The target is the molybdopterin synthase sulfur carrier subunit from Alphaproteobacteria.

Target sequence: MIRVEVNMHGNLRRFLPDGVGSIQLDLPDGTTVINVIDSLSAEHEVWLASIGDMVVPLSAEVKDGAELNFFPYLEGG

Starting minibinder sequence: MDEITRKIRSFVDEAVEIYYEEDDDYEPPEDELREEIKTFVFNVFGLEDDEDYDLYEEVIDEAFDEAIEKYLN

A model of the two together, with the target as the first chain:
Amino acid sequence: MIRVEVNMHGNLRRFLPDGVGSIQLDLPDGTTVINVIDSLSAEHEVWLASIGDMVVPLSAEVKDGAELNFFPYLEGG
Amino acid sequence: MDEITRKIRSFVDEAVEIYYEEDDDYEPPEDELREEIKTFVFNVFGLEDDEDYDLYEEVIDEAFDEAIEKYLN
Repeated sequence: MIRVEVNMHGNLRRFLPDGVGSIQLDLPDGTTVINVIDSLSAEHEVWLASIGDMVVPLSAEVKDGAELNFFPYLEGG
Repeated sequence: MDEITRKIRSFVDEAVEIYYEEDDDYEPPEDELREEIKTFVFNVFGLEDDEDYDLYEEVIDEAFDEAIEKYLN
């Protein structure tokens, strides 16, 4: 199991239980960024992900202690 | 300082690239994208002081302008 901090930015905060910006998750080894997004019911809502200050593809593996950041699509017309 | 500036420029460049490369149905307004990227950088890099805002806002604007030129022309 790995322990990961997930920070939801902008309107993505609505996917977290308290409307707060972050949550700690315990996940299986080998979990990817997209797996985390799916577990939070935020499929197709995330535009950009970072681990710490580095932008990563959604297929990237997440390691124990990672700080994930998720950013929404912008409200267009 | 130089290290943080370099990381900010890389973050902005990659964020703009992802916006313009991957979604043919999604064209964000340039002004809104610029402001959201500023917010993202300030949050991710922990930039809290007014002096950080002044300094790094200019860095972000320059990086954004450079990045956007690759895709709009």

All structures and changes in binding described here are computed predictions, not laboratory measurements.

The first candidate changes D to N at position 23 and Y to F at position 26, and is predicted to bind much as before. Both sit in the binder's loop after helix 1. Y26 lies against the target's Y73, whereas phenylalanine, lacking the hydroxyl, finds no lasting partner, and N23 only grazes Y73. That ring contact seems to be worth little at this stage, and the starting design remains the incumbent.

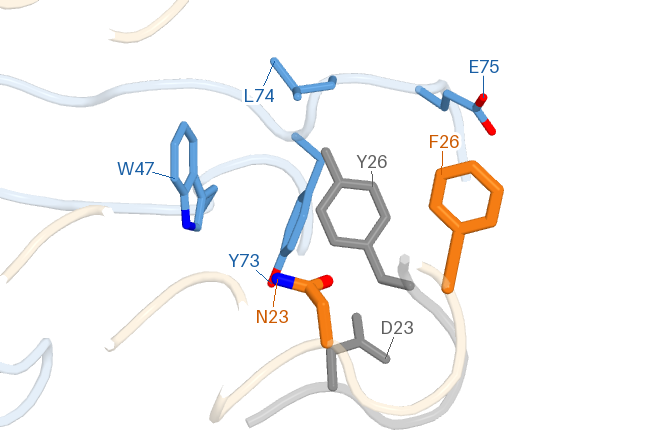
Y to F at position 26 and D to N at position 23 are shown near the target's Y73 and L74, with old side chains gray, new ones orange and target residues blue. Each close-up shows one of several predicted models, with close polar atoms joined by dashes; the text goes by what most predictions agree on, which may be fewer bonds.

The verdict on D to K at position 25 with I to V at position 68 is improved predicted binding. In the loop, D25 has no regular partner, but the longer lysine reaches the target's Y73, and its methylenes and positive charge are both good company for an aromatic ring. Position 68, in helix 3, stays out of the interface, so lysine is the likelier cause, though it is not tested alone. Both mutations are kept.

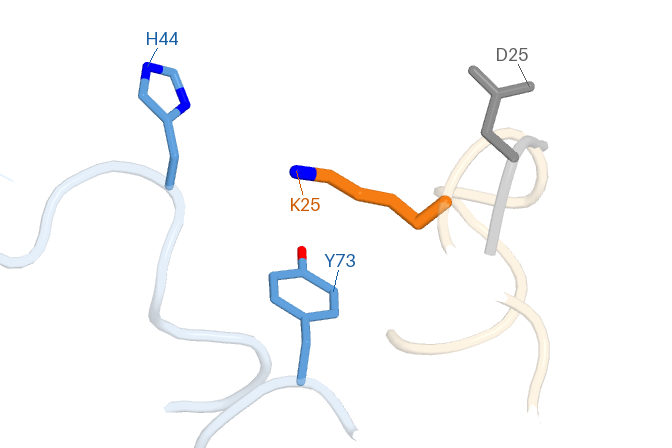
D to K at position 25 is shown with the target's H44 and Y73.

The candidate with E to Y at position 36 and F to I at position 40 behaves as an improved binder in the prediction. These are neighbours on one face of helix 2. Where E36 meets only the target's L74, tyrosine also lies against W47 and hydrogen bonds to the backbone of P72. I40 keeps the target's W47 and F71 and trades P72 for L48. Helix 1 adjusts too: the binder's I18 gains the target's W47, and F11 leaves the target's F71 for S50 and D53. Perhaps a smaller residue at 40 makes room for the ring at 36. The pair goes forward.

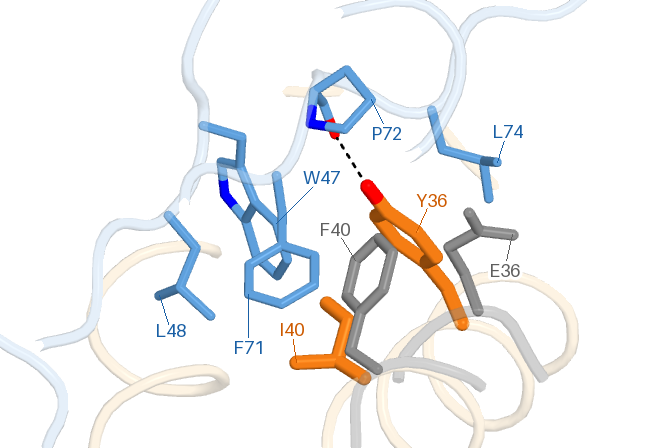
F to I at position 40 and E to Y at position 36 are shown with the target's W47, L48, F71, P72 and L74.

Changing F to M at position 11, A to Y at position 15 and E to D at position 32 is predicted to render the binder far less potent. In the incumbent, F11 covers the target's L48, S50, D53 and V55, A15 sits against L48, and E32 just brushes L74. The candidate cannot be placed reliably, so there are no new contacts to read. Losing the flat ring or crowding the alanine site could each be responsible, and the incumbent stands.

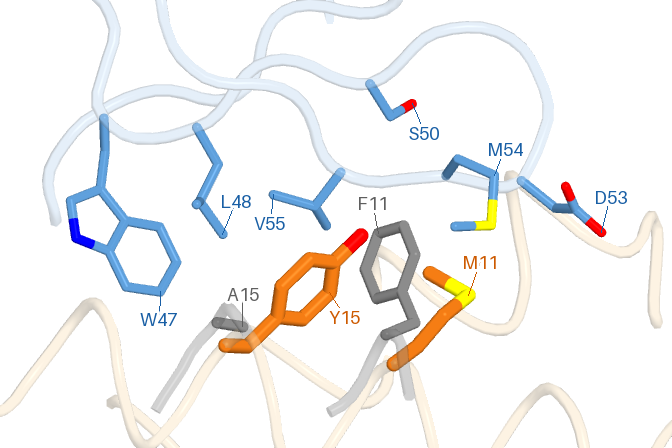
F to M at position 11 and A to Y at position 15 are shown with the target's L48, S50, D53 and V55.

With I to V at position 18 and Y to F at position 36, the binder is expected to engage the target less readily. F36 still rests on the target's W47 and L74 but has no hydroxyl to offer the P72 backbone, while the shorter V18 touches the target's L48 instead of W47. Either loss could explain the decline, and neither mutation is retained.

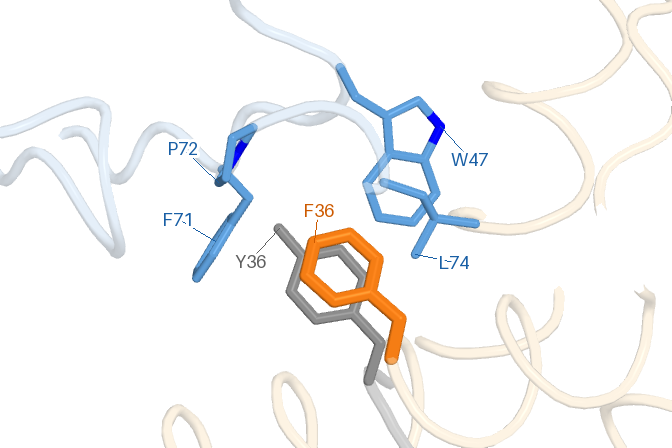
Y to F at position 36 is shown with the target's W47, F71, P72 and L74.

For I to L at position 18 and P to V at position 28, the computed verdict is improved binding. Leucine branches farther from the backbone and spans the target's W47 and L48, where isoleucine reaches only W47; meanwhile the binder's A15 and I40 give up L48. In the loop, V28 meets the target's L74 just as proline does. A better fit at 18 is a plausible reading, although a freer loop may contribute. This becomes the incumbent.

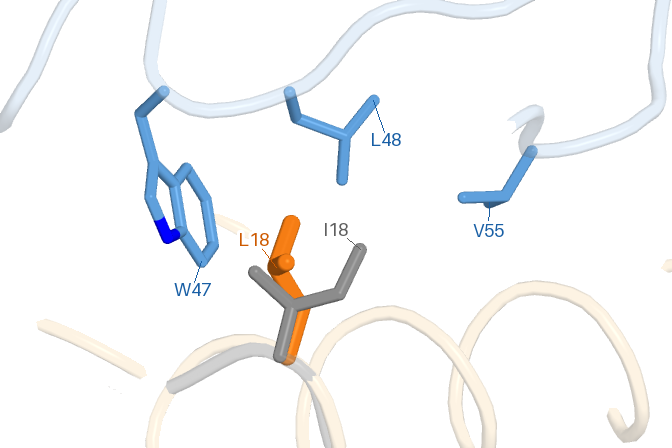
I to L at position 18 is shown with the target's W47, L48 and V55.

A candidate carrying Y to H at position 19 and Y to M at position 26 is modelled as equivalent to the incumbent. Either ring at 19 only skims the target's W47. By now Y26 lies against the target's W47, Y73 and L74 and hydrogen bonds to the L74 backbone. Methionine loses that bond but keeps the packing, which suggests that the bond is dispensable. The incumbent is unchanged.

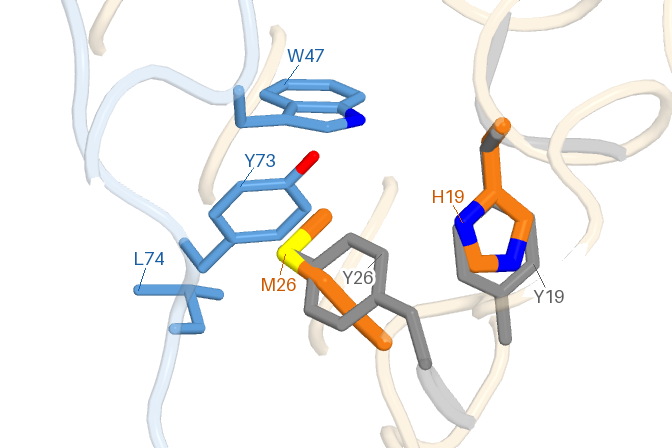
Y to M at position 26 and Y to H at position 19 are shown with the target's W47, Y73 and L74.

Mutating E to Y at position 14 and F to Y at position 45 may, by the prediction, make the binder less potent. Y14 keeps glutamate's contact with the target's V55, and Y45 stays on the target's D53 while adding a hydrogen bond to its backbone. However, the binder's F11 loses the target's D53 and M54. The new bond may not repay that disturbance or the lost charge at 14, and the pair is dropped.

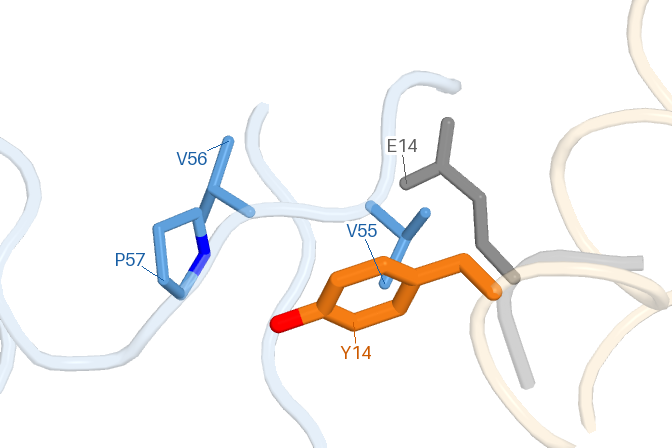
E to Y at position 14 is shown with the target's V55, V56 and P57.

Given Y to D at position 26, Y to L at position 36 and F to N at position 45, the binder is predicted to bind far less readily. The incumbent's two tyrosines both contact the target's W47 and L74 and bond to its backbone, while F45 rests on the target's D53. No dependable arrangement emerges for the candidate. Stripping rings from both ends of the interface probably removes too much packing, but the blame cannot be divided. None is kept.

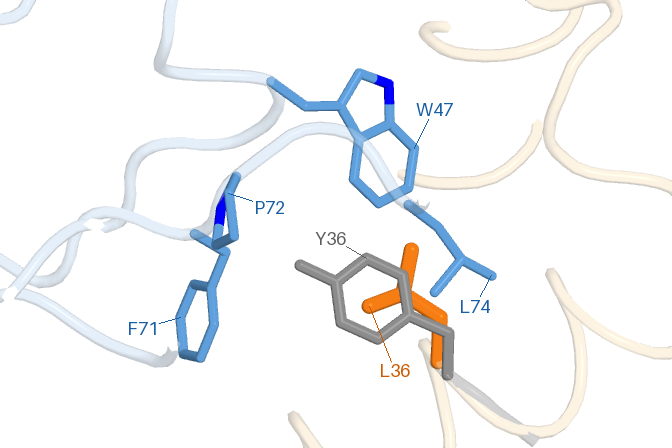
Y to L at position 36 is laid onto the incumbent's pose beside the target's W47, F71, P72 and L74.

The verdict on E to K at position 22 with Y to L at position 26 is reduced predicted binding. In the loop, E22 touches the target's W47 and Y73, but lysine keeps only W47. L26 holds none of tyrosine's contacts, and although the binder's D24 picks up the target's Y73, that apparently does not compensate. The charge reversal, leucine's shorter reach or both may loosen the loop, and the incumbent stays.

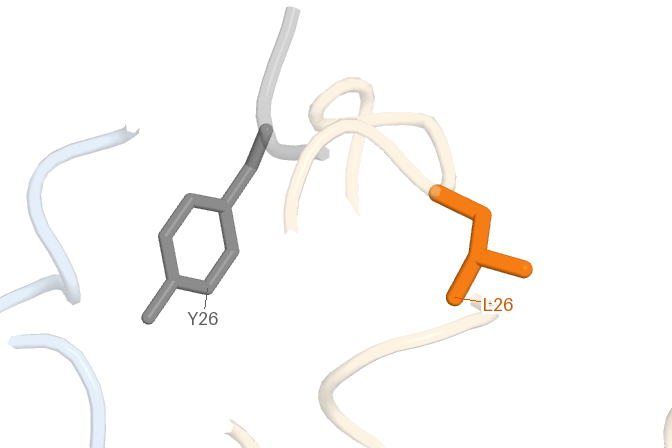
Y to L at position 26 is shown with the old binder laid onto the new pose and no target residue near enough to draw.

The next candidate combines N to I at position 43, E to R at position 48 and D to S at position 49, and is computed to be an improved binder. On helix 2, N43 only grazes the target's H9 and F71, whereas isoleucine settles against F71, giving that ring a nonpolar neighbour alongside the binder's I40 and V44. The binder's loop positions 48 and 49 make no persistent contact before or after. The contacts point to I43, though a longer-range benefit from removing acidic groups is possible. All three go forward.

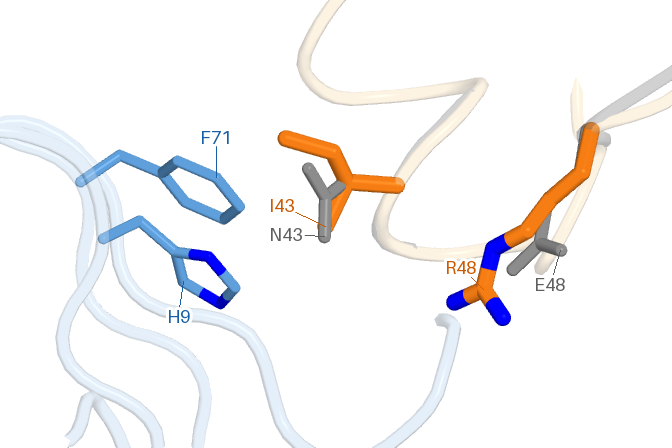
N to I at position 43 and E to R at position 48 are shown with the target's H9 and F71.

Together, F to H at position 11, I to V at position 40 and V to A at position 44 are expected to leave the binder far less potent. In the incumbent, F11 covers the target's S50 and D53 through V55, I40 bridges the target's W47 and F71, and V44 bridges its D53 and F71. Each replacement is smaller or more polar, and the candidate has no trustworthy placement. A depleted hydrophobic centre is the likely cause, and the mutations are discarded.

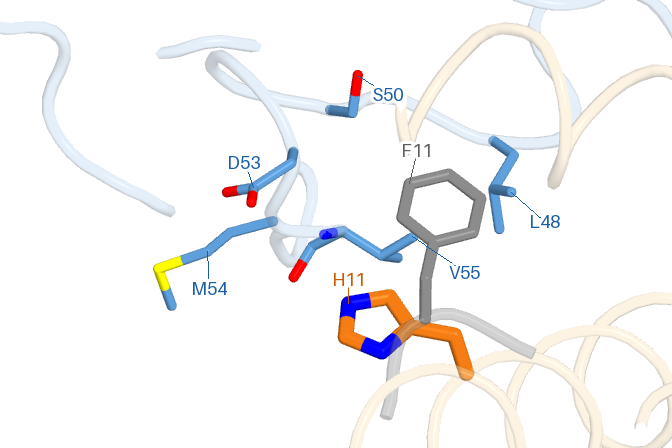
F to H at position 11 is shown with the target's L48, S50, D53, M54 and V55.

With I to T at position 40, I to F at position 43 and F to I at position 45, the modelled binder takes to the target far less readily. T40 still meets the target's W47 and F71, but brings a hydroxyl into nonpolar surroundings. F43 adds the target's H9 to F71, while I45 lets go of its D53. On helix 1, A15 and Y19 gain the target's W47 as F11 loses the target's S50, D53 and M54. The binder seems to roll away from the D53 side, and the candidate is set aside.

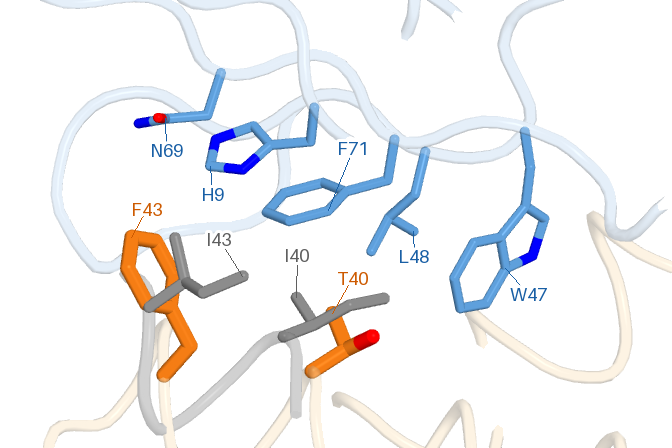
I to T at position 40 and I to F at position 43 are shown with the target's H9, W47 and F71.

For E to V at position 14 and E to R at position 22, the predicted verdict is greatly reduced binding. V14 still touches the target's V55. Arginine keeps glutamate's contact with the target's W47 and hydrogen bond to Y73, and adds a bond to the W47 backbone, but no longer lies against Y73. The binder's L18 also loses the target's W47 and L48. Here too an added hydrogen bond seems a poor exchange for packing, though the lost acidic groups may matter as well. The incumbent holds.

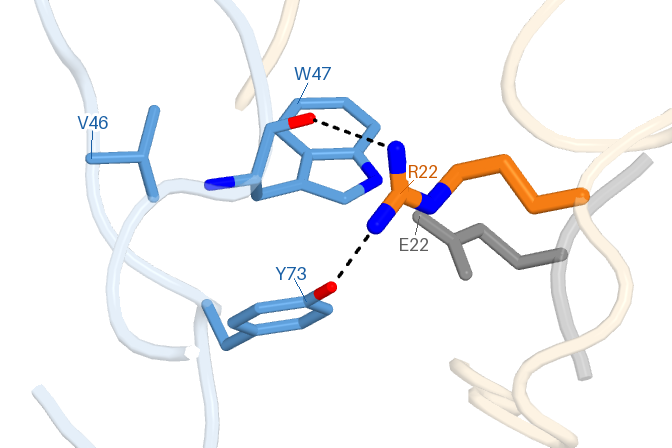
E to R at position 22 is shown with the target's V46, W47 and Y73.

The candidate bearing E to D at position 14 and Y to Q at position 71 behaves in the calculation as an improved binder. Aspartate keeps the negative charge and the contact with the target's V55 on a shorter side chain, and the binder's position 71, in helix 3, is out of contact either way. The contacts do not explain this gain. Both mutations join the incumbent.

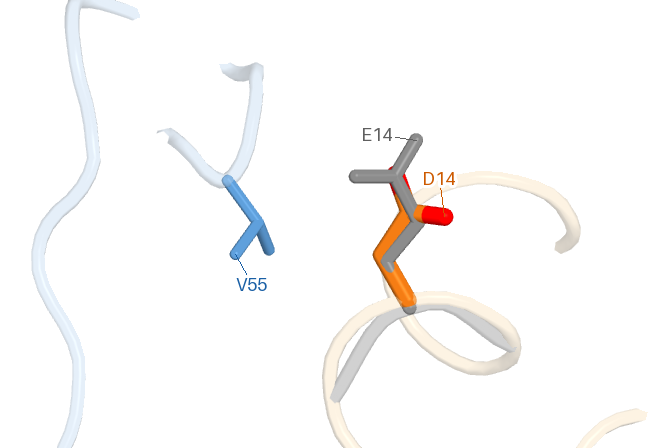
E to D at position 14 is shown with the target's V55.

Changing Y to M at position 26 and E to P at position 27 is predicted to leave the binder about equally potent. Methionine keeps the target's W47 and Y73 and replaces the backbone hydrogen bond to L74 with packing. P27 makes a glancing contact with the target's G76, which E27 does not, while the binder's E22 slips off W47. These exchanges appear to cancel, and neither mutation is adopted.

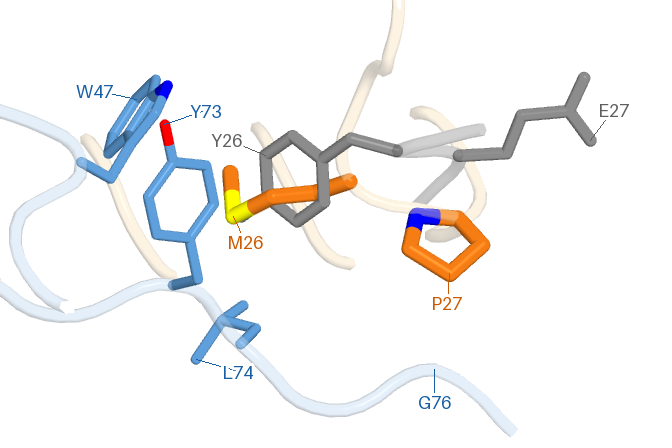
Y to M at position 26 and E to P at position 27 are shown with the target's W47, Y73, L74 and G76.

With Y to H at position 19, Y to F at position 20 and K to R at position 38, the binder is expected to bind as before. Position 19 again only brushes the target's W47, and positions 20 and 38 have no regular partners, which probably explains their tolerance. The binder's Y26 loses its contact with W47 at no evident cost. The incumbent remains.

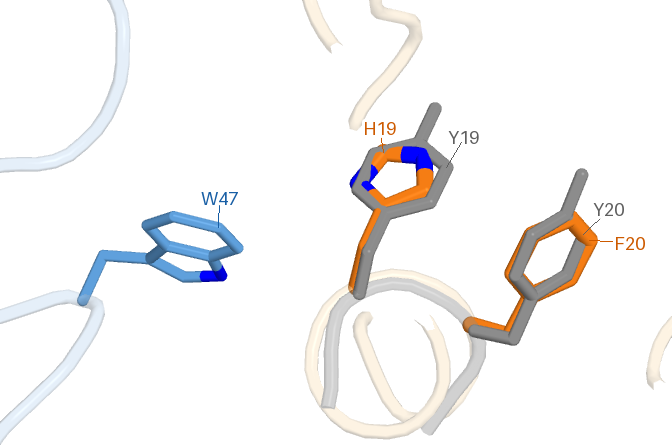
Y to H at position 19 and Y to F at position 20 are shown with the target's W47.

The computed verdict on Y to M at position 26 with P to T at position 29 is essentially unchanged binding. M26 again lies across the target's W47, Y73 and L74 without tyrosine's hydrogen bond, and position 29 stays clear of the target. The binder's E22 stops packing against W47 and Y73 while its K25 picks up Y73, so the loop seems able to share out its contacts in different ways. Nothing is carried forward.

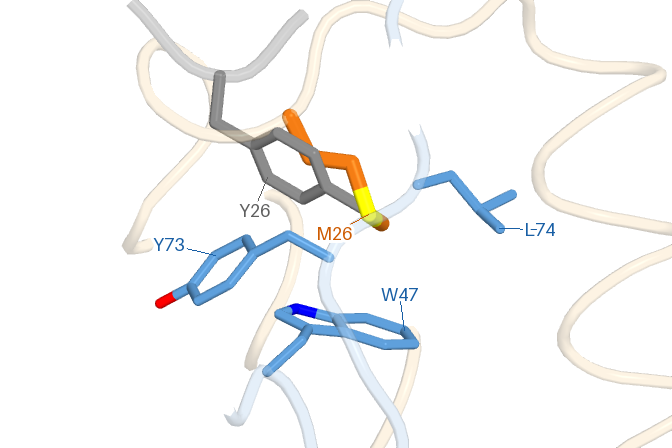
Y to M at position 26 is shown with the target's W47, Y73 and L74.

A candidate pairing Y to M at position 26 with E to S at position 57 is modelled as equivalent to the incumbent. Methionine makes the same trade of a hydrogen bond for packing at the target's L74, and the binder's E22 again leaves the target's W47. Position 57, in helix 3, touches the target in neither form. The incumbent is retained.

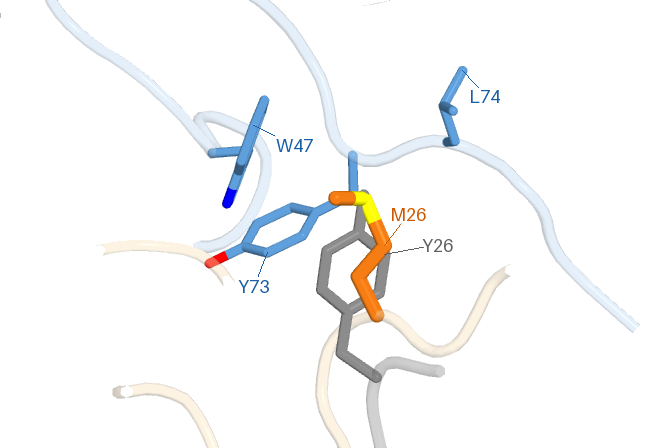
Y to M at position 26 is drawn beside the target's W47, Y73 and L74.

The best design overall is therefore the one completed by D14 and Q71, which also carries L18, K25, V28, Y36, I40, I43, R48, S49 and V68. It is predicted to bind far better than the starting design, with a confidently modelled interface.

Final sequence: MDEITRKIRSFVDDAVELYYEEDDKYEVPEDELREYIKTIVFIVFGLRSDEDYDLYEEVIDEAFDEAVEKQLN

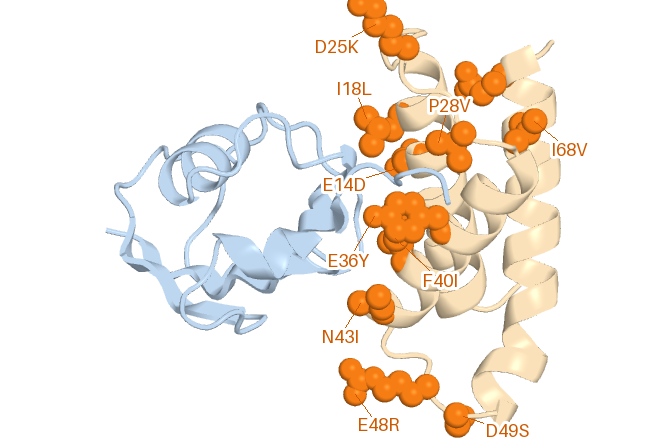
The whole final complex is shown with the target pale blue, the binder pale orange and the side chains that differ from the start as orange spheres.

What the predictions favor against this target is close nonpolar packing around its W47, L48 and F71. The binder supplies this with leucine at 18, isoleucines at 40 and 43 and valine at 44, supported by L33 and I37. Tyrosine suits position 36, where it both covers the target's W47 and L74 and bonds to the P72 backbone. Around the target's D53, the favored arrangement has the binder's F11 and F45 for packing and K7 for a salt bridge. Near the target's Y73 and L74, binder position 26 does equally well with tyrosine or methionine. Acidic residues at binder positions 14 and 22 also appear preferable, although, as throughout, the evidence comes from mutations made in combination.

The predictions argue against combinations that make binder positions 11, 40, 44 and 45 small or polar, put bulk at 15, remove the hydroxyl at 36 or place a positive charge at 22. They also disfavor candidates that gain a hydrogen bond while F11 or L18 loses its packing.